The target is the NIF system FeS cluster assembly NifU C-terminal domain-containing protein from the Terrabacteria group.

Target sequence: MKDKEIEKKINEVLDKIRPYLENDGGSVKFNRYENGVVYVTLVGACAGCPLASSTLEDGIETALVNEIPEVIKVINEN

Starting nanobody, numbered sequentially along the chain: QVQLVESGGGLVQAGGSLRLSCAASGALLLFYDMTWFRQAPGKEREFVAAVNNLGTSTTYLPSVKGRFTISRDNAKNTVYLQMSSLKPEDTAVYYCGGRSLNLPSPGGLPHYWGQGTQVTVSS

This is the structural model for those sequences.
């Protein structure tokens, strides 16, 4: 499996979901992909809220894992 | 542009069953905690059931626990309320509510509401 192809798929999924997050004043930035782990930065009003950001992280992880079998985890670096 | 549309309401005999659906557009419900409320004539809107965004945690009004089941299908962007052992006191307009995980929610109330679907339970 090629990391460039996985990163392309990750960005395609994030591009699809980002408008919905932006509707509510949030967003997500892709940082990097390493060994099945996708690193992102959550942006928005609750990006610094520990409980809210953990739940958002889980939602983004679910979206990515469902589309991209190589992805095993999402980590918010905010 | 978030829209929630309830369906599945109707007239049913006491002891019967109905399944309500709430379909969303303009939002991905994966990023929402979802709630059913109901309002009988002359009464305030009453909490019925809630489910978190992943479907792993549910909460119920005590008087419906064991009779109603909230569930979600994130692939279909839809939330359900399966109602069994219906009683005349369950008669109400049922509303679907969505609480965005991206927005603060003092009091835990939904940010978006549907228009409601009527459930009438006859004796």
């Amino acid at each position: 499996m090629k990391d460039k192809e996985i990163e392309k798929k990750i960005n395609e999924v994030l591009d699809k979901i980002r408008p919905y997050l932006e509707n509510d004043g949030g967003s997500v930035k892709f940082n990097r992909y390493e060994n099945g782990v996708v690193y992102v930065t959550l942006v928005g009003a609750c990006a610094g809220c520990p409980l809210a950001s953990s739940t958002l992280e889980d939602g983004i992880e679910t979206a990515l894992v469902n589309e991209i079998p190589e992805v095993i985890k999402v980590i918010n670096e905010n | 542009q978030v829209q929630l549309v309830e369906s599945g309401g109707g007239l049913v005999q006491a002891g019967g069953s109905l399944r309500l659906s709430c379909a969303a557009s303009g939002a991905l419900l994966l990023f929402y905690d979802m709630t059913w409320f109901r309002q009988a004539p002359g009464k305030e809107r009453e909490f019925v059931a809630a489910v978190n965004n992943l479907g792993t945690s549910t909460t119920y009004l005590p008087s419906v626990k064991g009779r109603f089941t909230i569930s979600r299908d994130n692939a279909k962007n839809t939330v359900y309320l399966q109602m069994s052992s219906l009683k005349p006191e369950d008669t109400a307009v049922y509303y679907c509510g969505g609480r965005s995980l991206n927005l603060p929610s003092p009091g835990g109330l939904p940010h978006y509401w549907g228009q409601g679907t009527q459930v009438t339970v006859s004796s």

All structures and binding outcomes here are computational predictions, and none has been measured.

## Round 1: F31N and L101Y

With F31N in CDR1 and L101Y in CDR3, predicted binding is much weaker. In the starting design, F31 lies against target I17, L21, G59 and I60, and L101 rests on target T55 and L56. The variant cannot be placed reliably. Asparagine probably covers the hydrophobic patch poorly, and tyrosine may crowd its site, but their effects cannot be separated. Neither swap is kept.

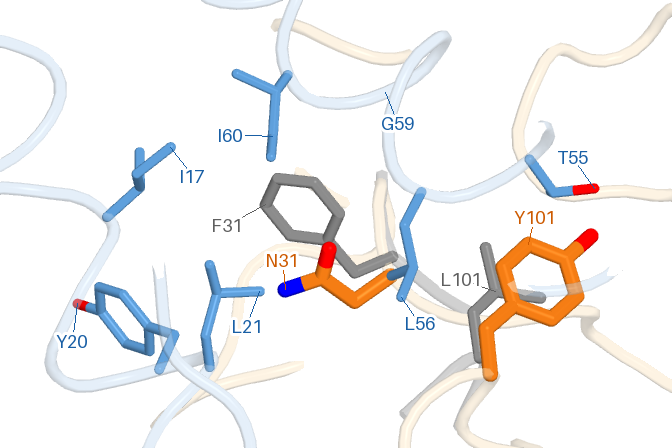
F31N and L101Y laid onto the earlier pose, with old side chains gray, new ones orange, and target I17, Y20, L21, T55, L56, G59 and I60 blue. Dashes in these pictures mark polar contacts in a single prediction; a bond that most other predictions lack is treated as absent in the text.

## Round 2: Y112D

The CDR3 swap Y112D ranks lower than the starting design and is dropped. The tyrosine hydrogen-bonds to target D24. Aspartate is shorter and would bring a negative charge toward another carboxylate, a plausible penalty, though the variant's pose is too uncertain to show it.

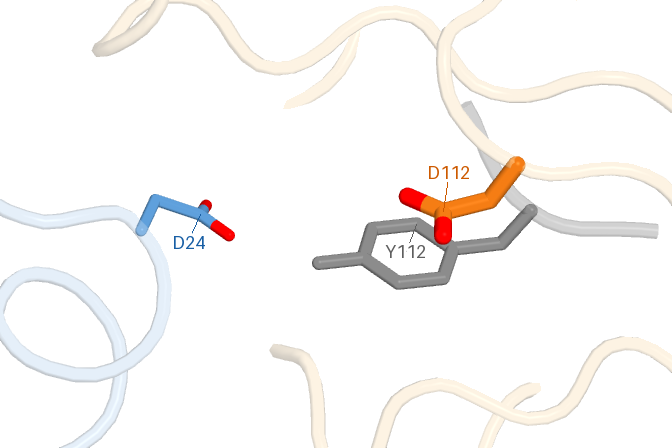
Y112D beside target D24.

## Round 3: A27G

A27G in CDR1 is predicted to be harmless, ranking about level with the starting design. Alanine only grazes target Y20, and glycine does the same, so the methyl group seems to contribute little. With nothing gained, A27 stays.

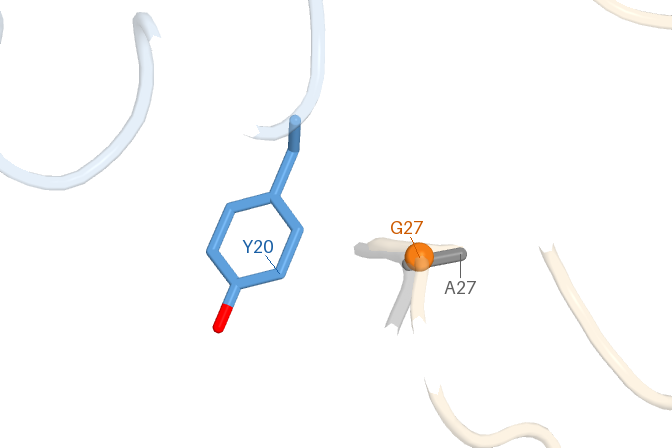
A27G next to target Y20.

## Round 4: L54I and L103F

Together, L54I in CDR2 and L103F in CDR3 score above the starting design. Each new side chain keeps its predecessor's partner: I54 sits against target D58 and F103 against target D24. Elsewhere, binder Y112 loses its hydrogen bond to D24. These contacts do not explain the gain or say which swap supplies it. Both are carried forward in the best design so far.

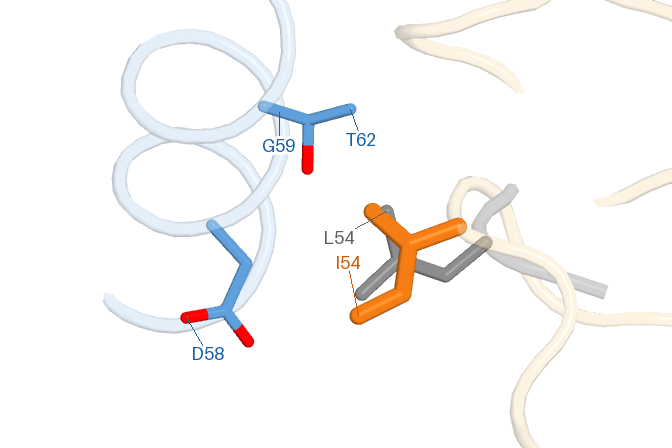
L54I with target D58, G59 and T62.

## Round 5: I54L and Y112Q

The calculation strongly disfavors the reversion I54L combined with Y112Q. Beforehand, I54 leans on target D58 while Y112 only brushes target D24; afterward, no dependable pose emerges. The tyrosine may matter beyond that light contact, perhaps by supporting CDR3, but either swap could contribute. Both are discarded.

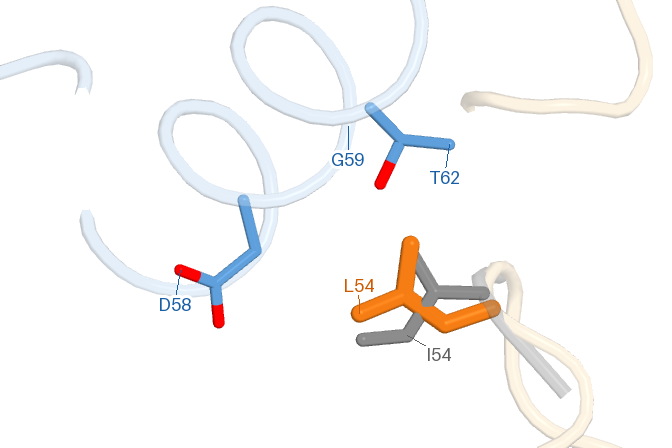
I54L near target D58, G59 and T62.

## Round 6: I54L

On its own, I54L ranks lower than the best design so far. Leucine still meets target D58, and binder Y112 even regains its hydrogen bond to target D24. Isoleucine is therefore preferred in this background and stays, perhaps because its branching fits the surface better. The steeper fall in round 5 suggests that Y112Q carries an additional cost.

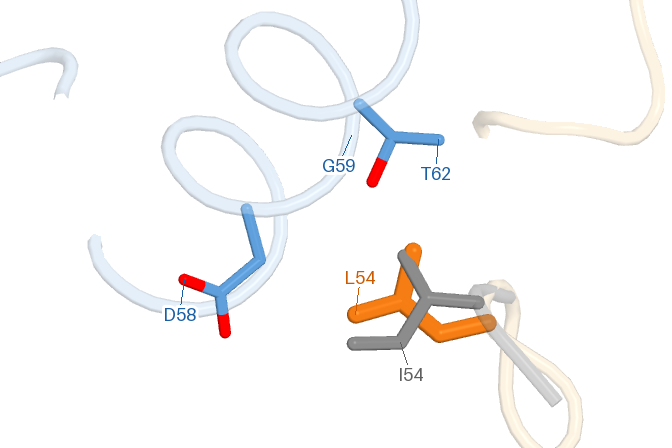
The I54L swap alongside target D58, G59 and T62.

## Round 7: G26D and L28Y

Predicted binding is weaker with the CDR1 swaps G26D and L28Y. Binder position 26 skims target Y20 and N23 either way, while Y28 keeps leucine's contacts with target I17 and Y20 and also reaches A63.

The neighbors shift as well. Binder F31 picks up target Y20, and binder N102 touches target L21 and hydrogen-bonds to its backbone, but binder L30 and F31 both leave target G59. The larger ring may be displacing CDR1, though the new charge could also be responsible. The pair is dropped.

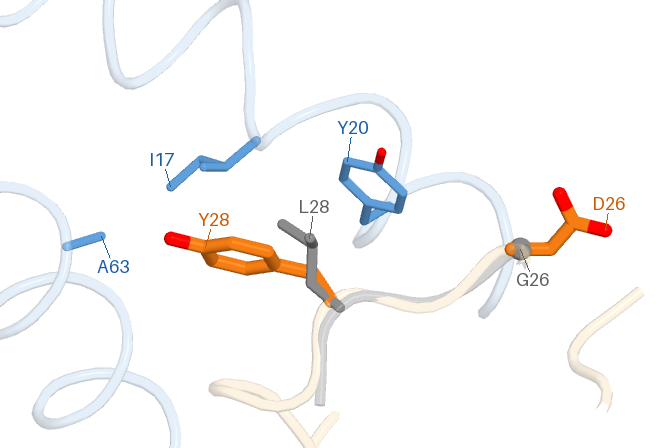
L28Y and G26D, shown with target I17, Y20 and A63.

## Round 8: S100G and L101K

S100G with L101K, both in CDR3, scores below the best design so far. Glycine gives up serine's hydrogen bond to target D24 and finds no lasting contact, while lysine keeps target T55 but loses L56. Binder G26 gains a backbone hydrogen bond to target N23, and binder N53 meets T55, yet these apparently do not make up for the losses. Neither swap is retained.

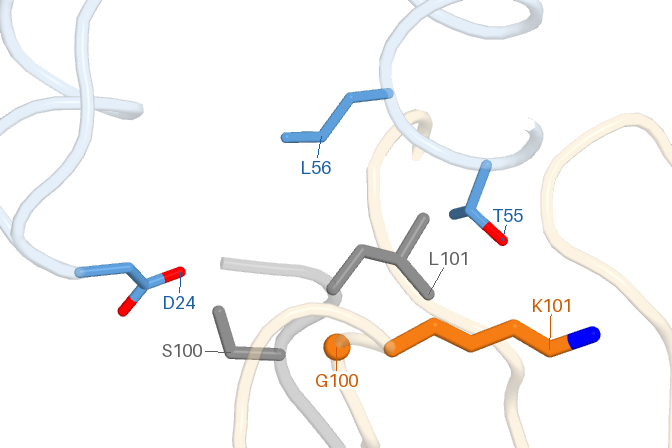
L101K and S100G with target D24, T55 and L56.

## Round 9: L101I

L101I is predicted to be very harmful. Leucine sits against target T55 and L56, whereas its isomer yields no trustworthy pose. Because size and hydrophobicity hardly change, shape is the likely cause: isoleucine branches next to the backbone, where it may crowd the target helix or strain CDR3. The swap is set aside.

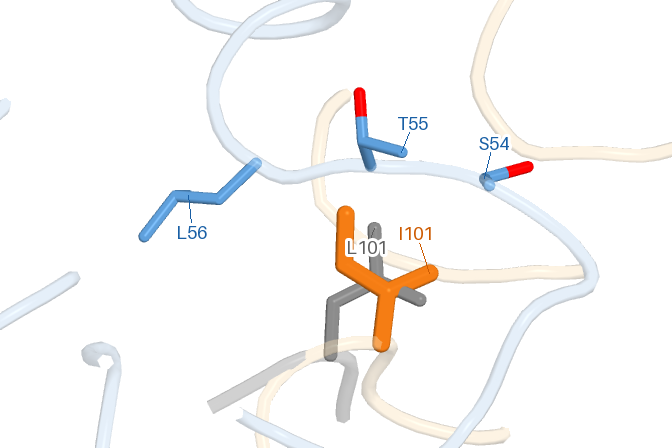
L101I beside target S54, T55 and L56.

## Round 10: L30H

The CDR1 swap L30H ranks far lower than the best design so far and is rejected. Leucine covers target G59, T62 and A63, a helix face whose small side chains leave room for a nonpolar group. With histidine, the binder's placement is uncertain. A flat, more polar ring probably suits that surface poorly.

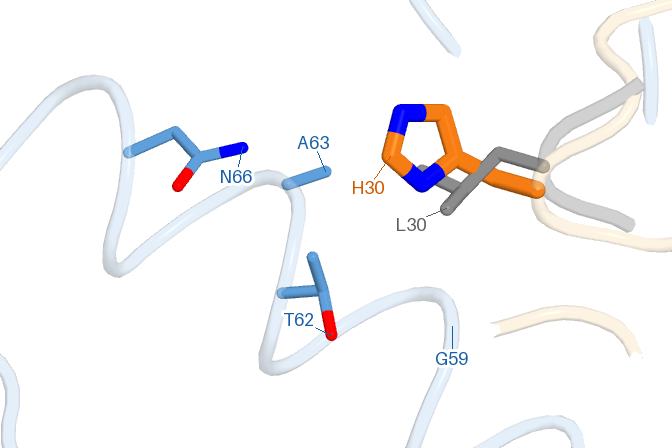
L30H with target G59, T62, A63 and N66.

## Round 11: F31Y and P104I

Combining F31Y in CDR1 with P104I in CDR3 makes predicted binding much weaker. F31 nestles among target I17, L21, G59 and I60, while P104 only just reaches target C46. The variant has no reliable pose to compare. A buried hydroxyl could be costly, and removing proline could loosen the loop, so the cause stays open. Both swaps are dropped.

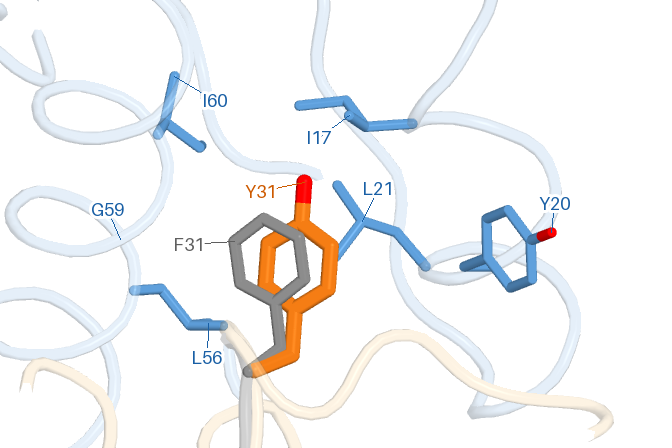
F31Y laid onto the earlier pose, among target I17, Y20, L21, L56, G59 and I60.

## Round 12: L30S

L30S is heavily disfavored by the calculation. Leucine's fit against target G59, T62 and A63 again gives way to an unresolved pose. Since small serine fails as histidine does, excess bulk is unlikely to be the shared problem, and the loss of nonpolar surface fits both results. L30 stays.

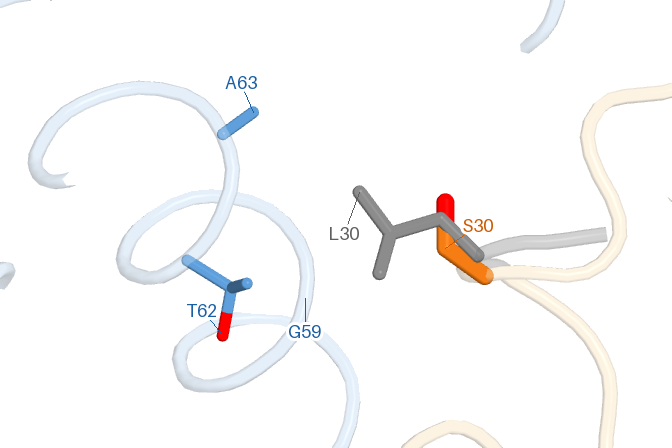
L30S facing target G59, T62 and A63.

## Round 13: N102L

With N102L in CDR3, predicted binding is stronger. In the best design so far, N102 lies against target D24 and shares a backbone-to-backbone hydrogen bond with target C46. Leucine loses that bond, keeps D24, and adds target L21 and L56. Covering these hydrophobic side chains, beside the patch occupied by binder F31, appears to be worth more than the lost bond. L102 is carried forward with I54 and F103.

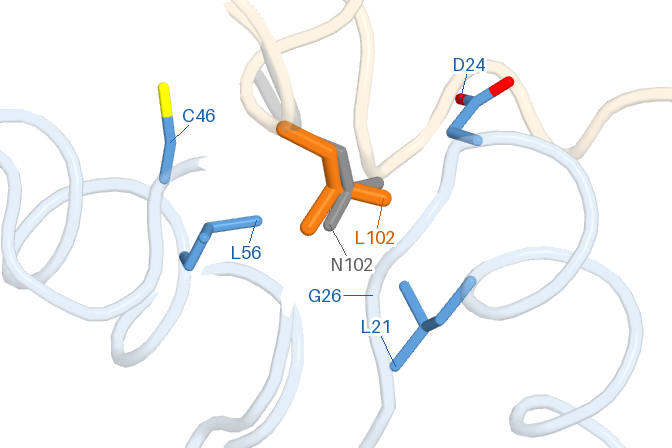
N102L among target L21, D24, G26, C46 and L56.

## Round 14: L28S

L28S scores far below the best design so far and is not kept. Leucine spans target I17 and Y20, but serine reaches only Y20, and binder L30 also slips off target G59. This suggests that L28 both covers hydrophobic surface and helps seat the rest of CDR1.

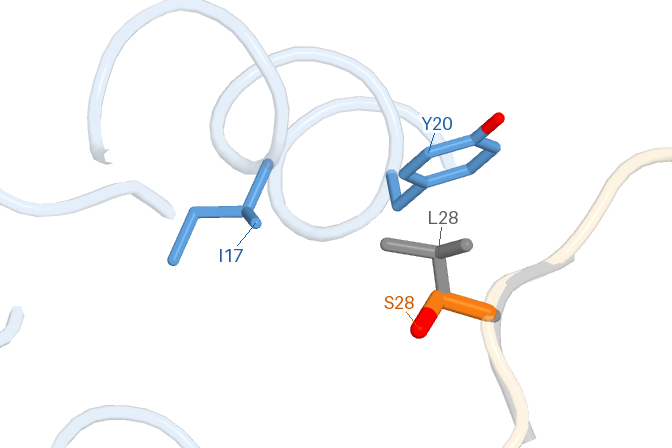
L28S next to target I17 and Y20.

## Round 15: L101M

The calculation disfavors L101M. Methionine touches target T55 and L56 just as leucine does, so the contacts offer no explanation. Its longer, more flexible chain may be harder to accommodate, and the best design so far is unchanged.

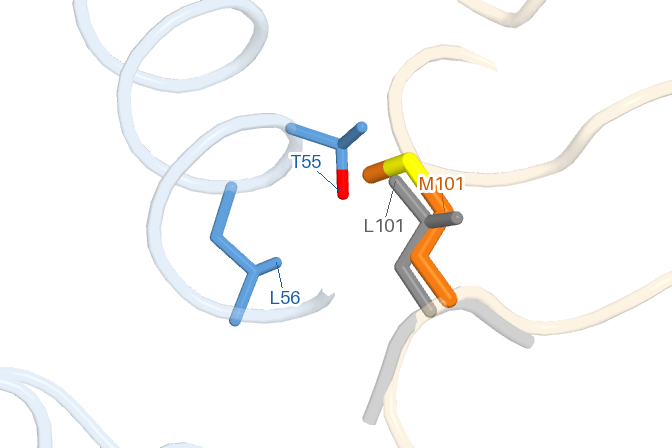
L101M against target T55 and L56.

## Round 16: L101A and F103L

L101A paired with the reversion F103L ranks higher and becomes the best design so far. Despite its size, alanine still contacts target T55 and L56, and L103 takes over phenylalanine's contact with target D24. Binder L102 now also reaches target G26, and binder Y112 recovers its hydrogen bond to D24. Smaller side chains may let CDR3 settle closer to the target, but the gain can be credited only to the pair.

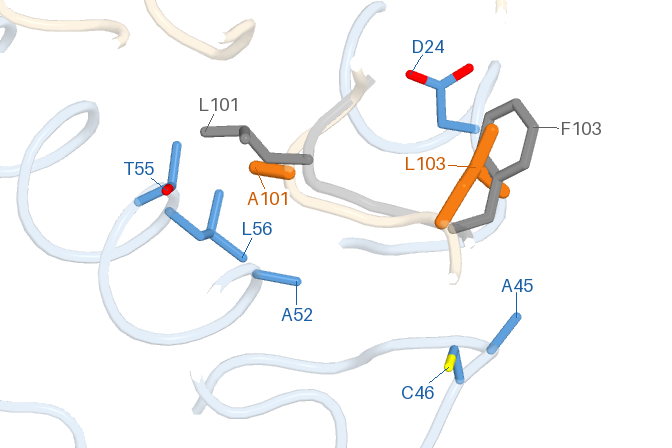
L101A and F103L with target D24, A45, C46, A52, T55 and L56.

## Round 17: L30D

Predicted binding is far weaker with L30D. Where leucine covers target G59, T62 and A63, aspartate makes only glancing contact with G59. A carboxylate is costly to remove from water, and this surface seems to offer nothing in return, in line with the histidine and serine results. Leucine is retained.

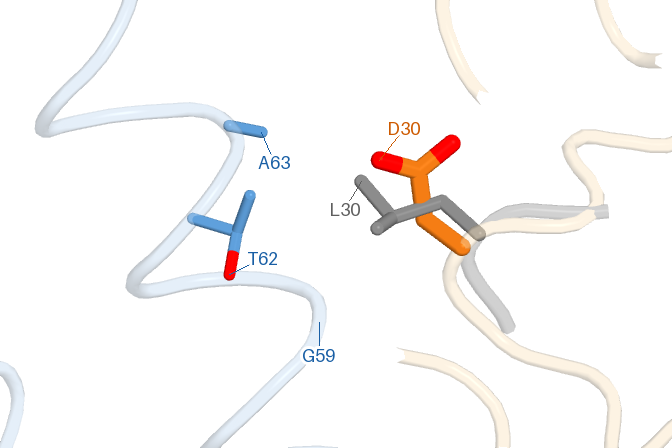
L30D near target G59, T62 and A63.

## Round 18: L28G

L28G is predicted to be harmful and is dropped. Glycine loses target I17 and scarcely reaches Y20. Binder L30 also leaves target T62 and A63, and binder F31 trades target I17 for Y20, while binder A27 gains target N23. As with serine, CDR1 seems to shift once the leucine is gone.

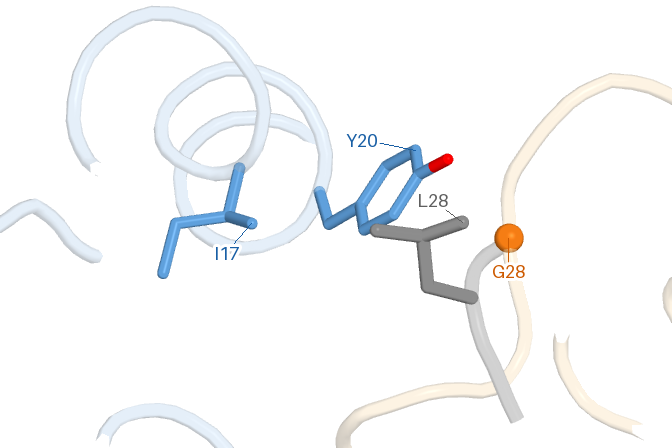
L28G beside target I17 and Y20.

## The final design

The best design overall comes from round 16 and differs from the start by L54I, L101A and N102L. It ranks far higher than the starting nanobody, and its interface is predicted with confidence.

Final sequence: QVQLVESGGGLVQAGGSLRLSCAASGALLLFYDMTWFRQAPGKEREFVAAVNNIGTSTTYLPSVKGRFTISRDNAKNTVYLQMSSLKPEDTAVYYCGGRSALLPSPGGLPHYWGQGTQVTVSS

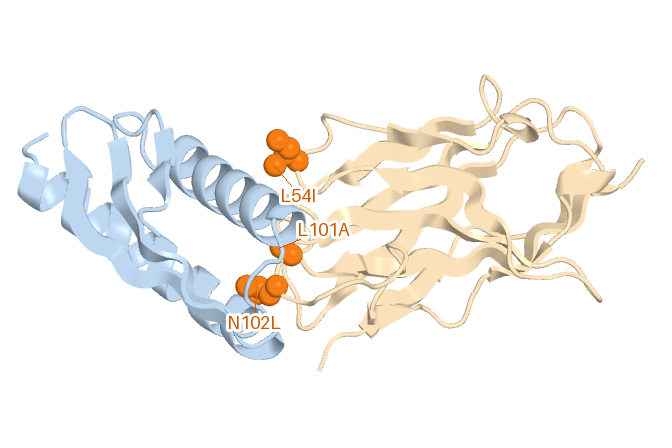
The whole final complex, with the target pale blue, the binder pale orange, and side chains that differ from the start as orange spheres.

## What this target wants from a binder

The predictions favor a hydrophobic CDR1 laid across the target's helices. Binder L28 covers target I17 and Y20, binder L30 covers target G59, T62 and A63, and binder F31 sits among target I17, L21, L56, G59 and I60. Polar or charged residues at 30 and small ones at 28 are disfavored. Phenylalanine is the safest choice at 31, although its replacements are tested only alongside other swaps.

In CDR2, isoleucine is favored over leucine at 54, against target D58, while binder N53 hydrogen-bonds to the backbone of target T55. In CDR3, the calculation prefers leucine at 102, reaching target L21 and L56, and a small alanine at 101 when paired with leucine at 103. Binder P104 rests on target C46.

The polar center of the modelled interface is target D24, which hydrogen-bonds with binder Y32, S100 and Y112. The predictions favor keeping those hydroxyl-bearing side chains and avoiding an acid at 112. They also argue against choosing by hydrophobicity alone at 101, where isoleucine and methionine both rank below leucine, as do the paired swaps that introduce tyrosine or lysine.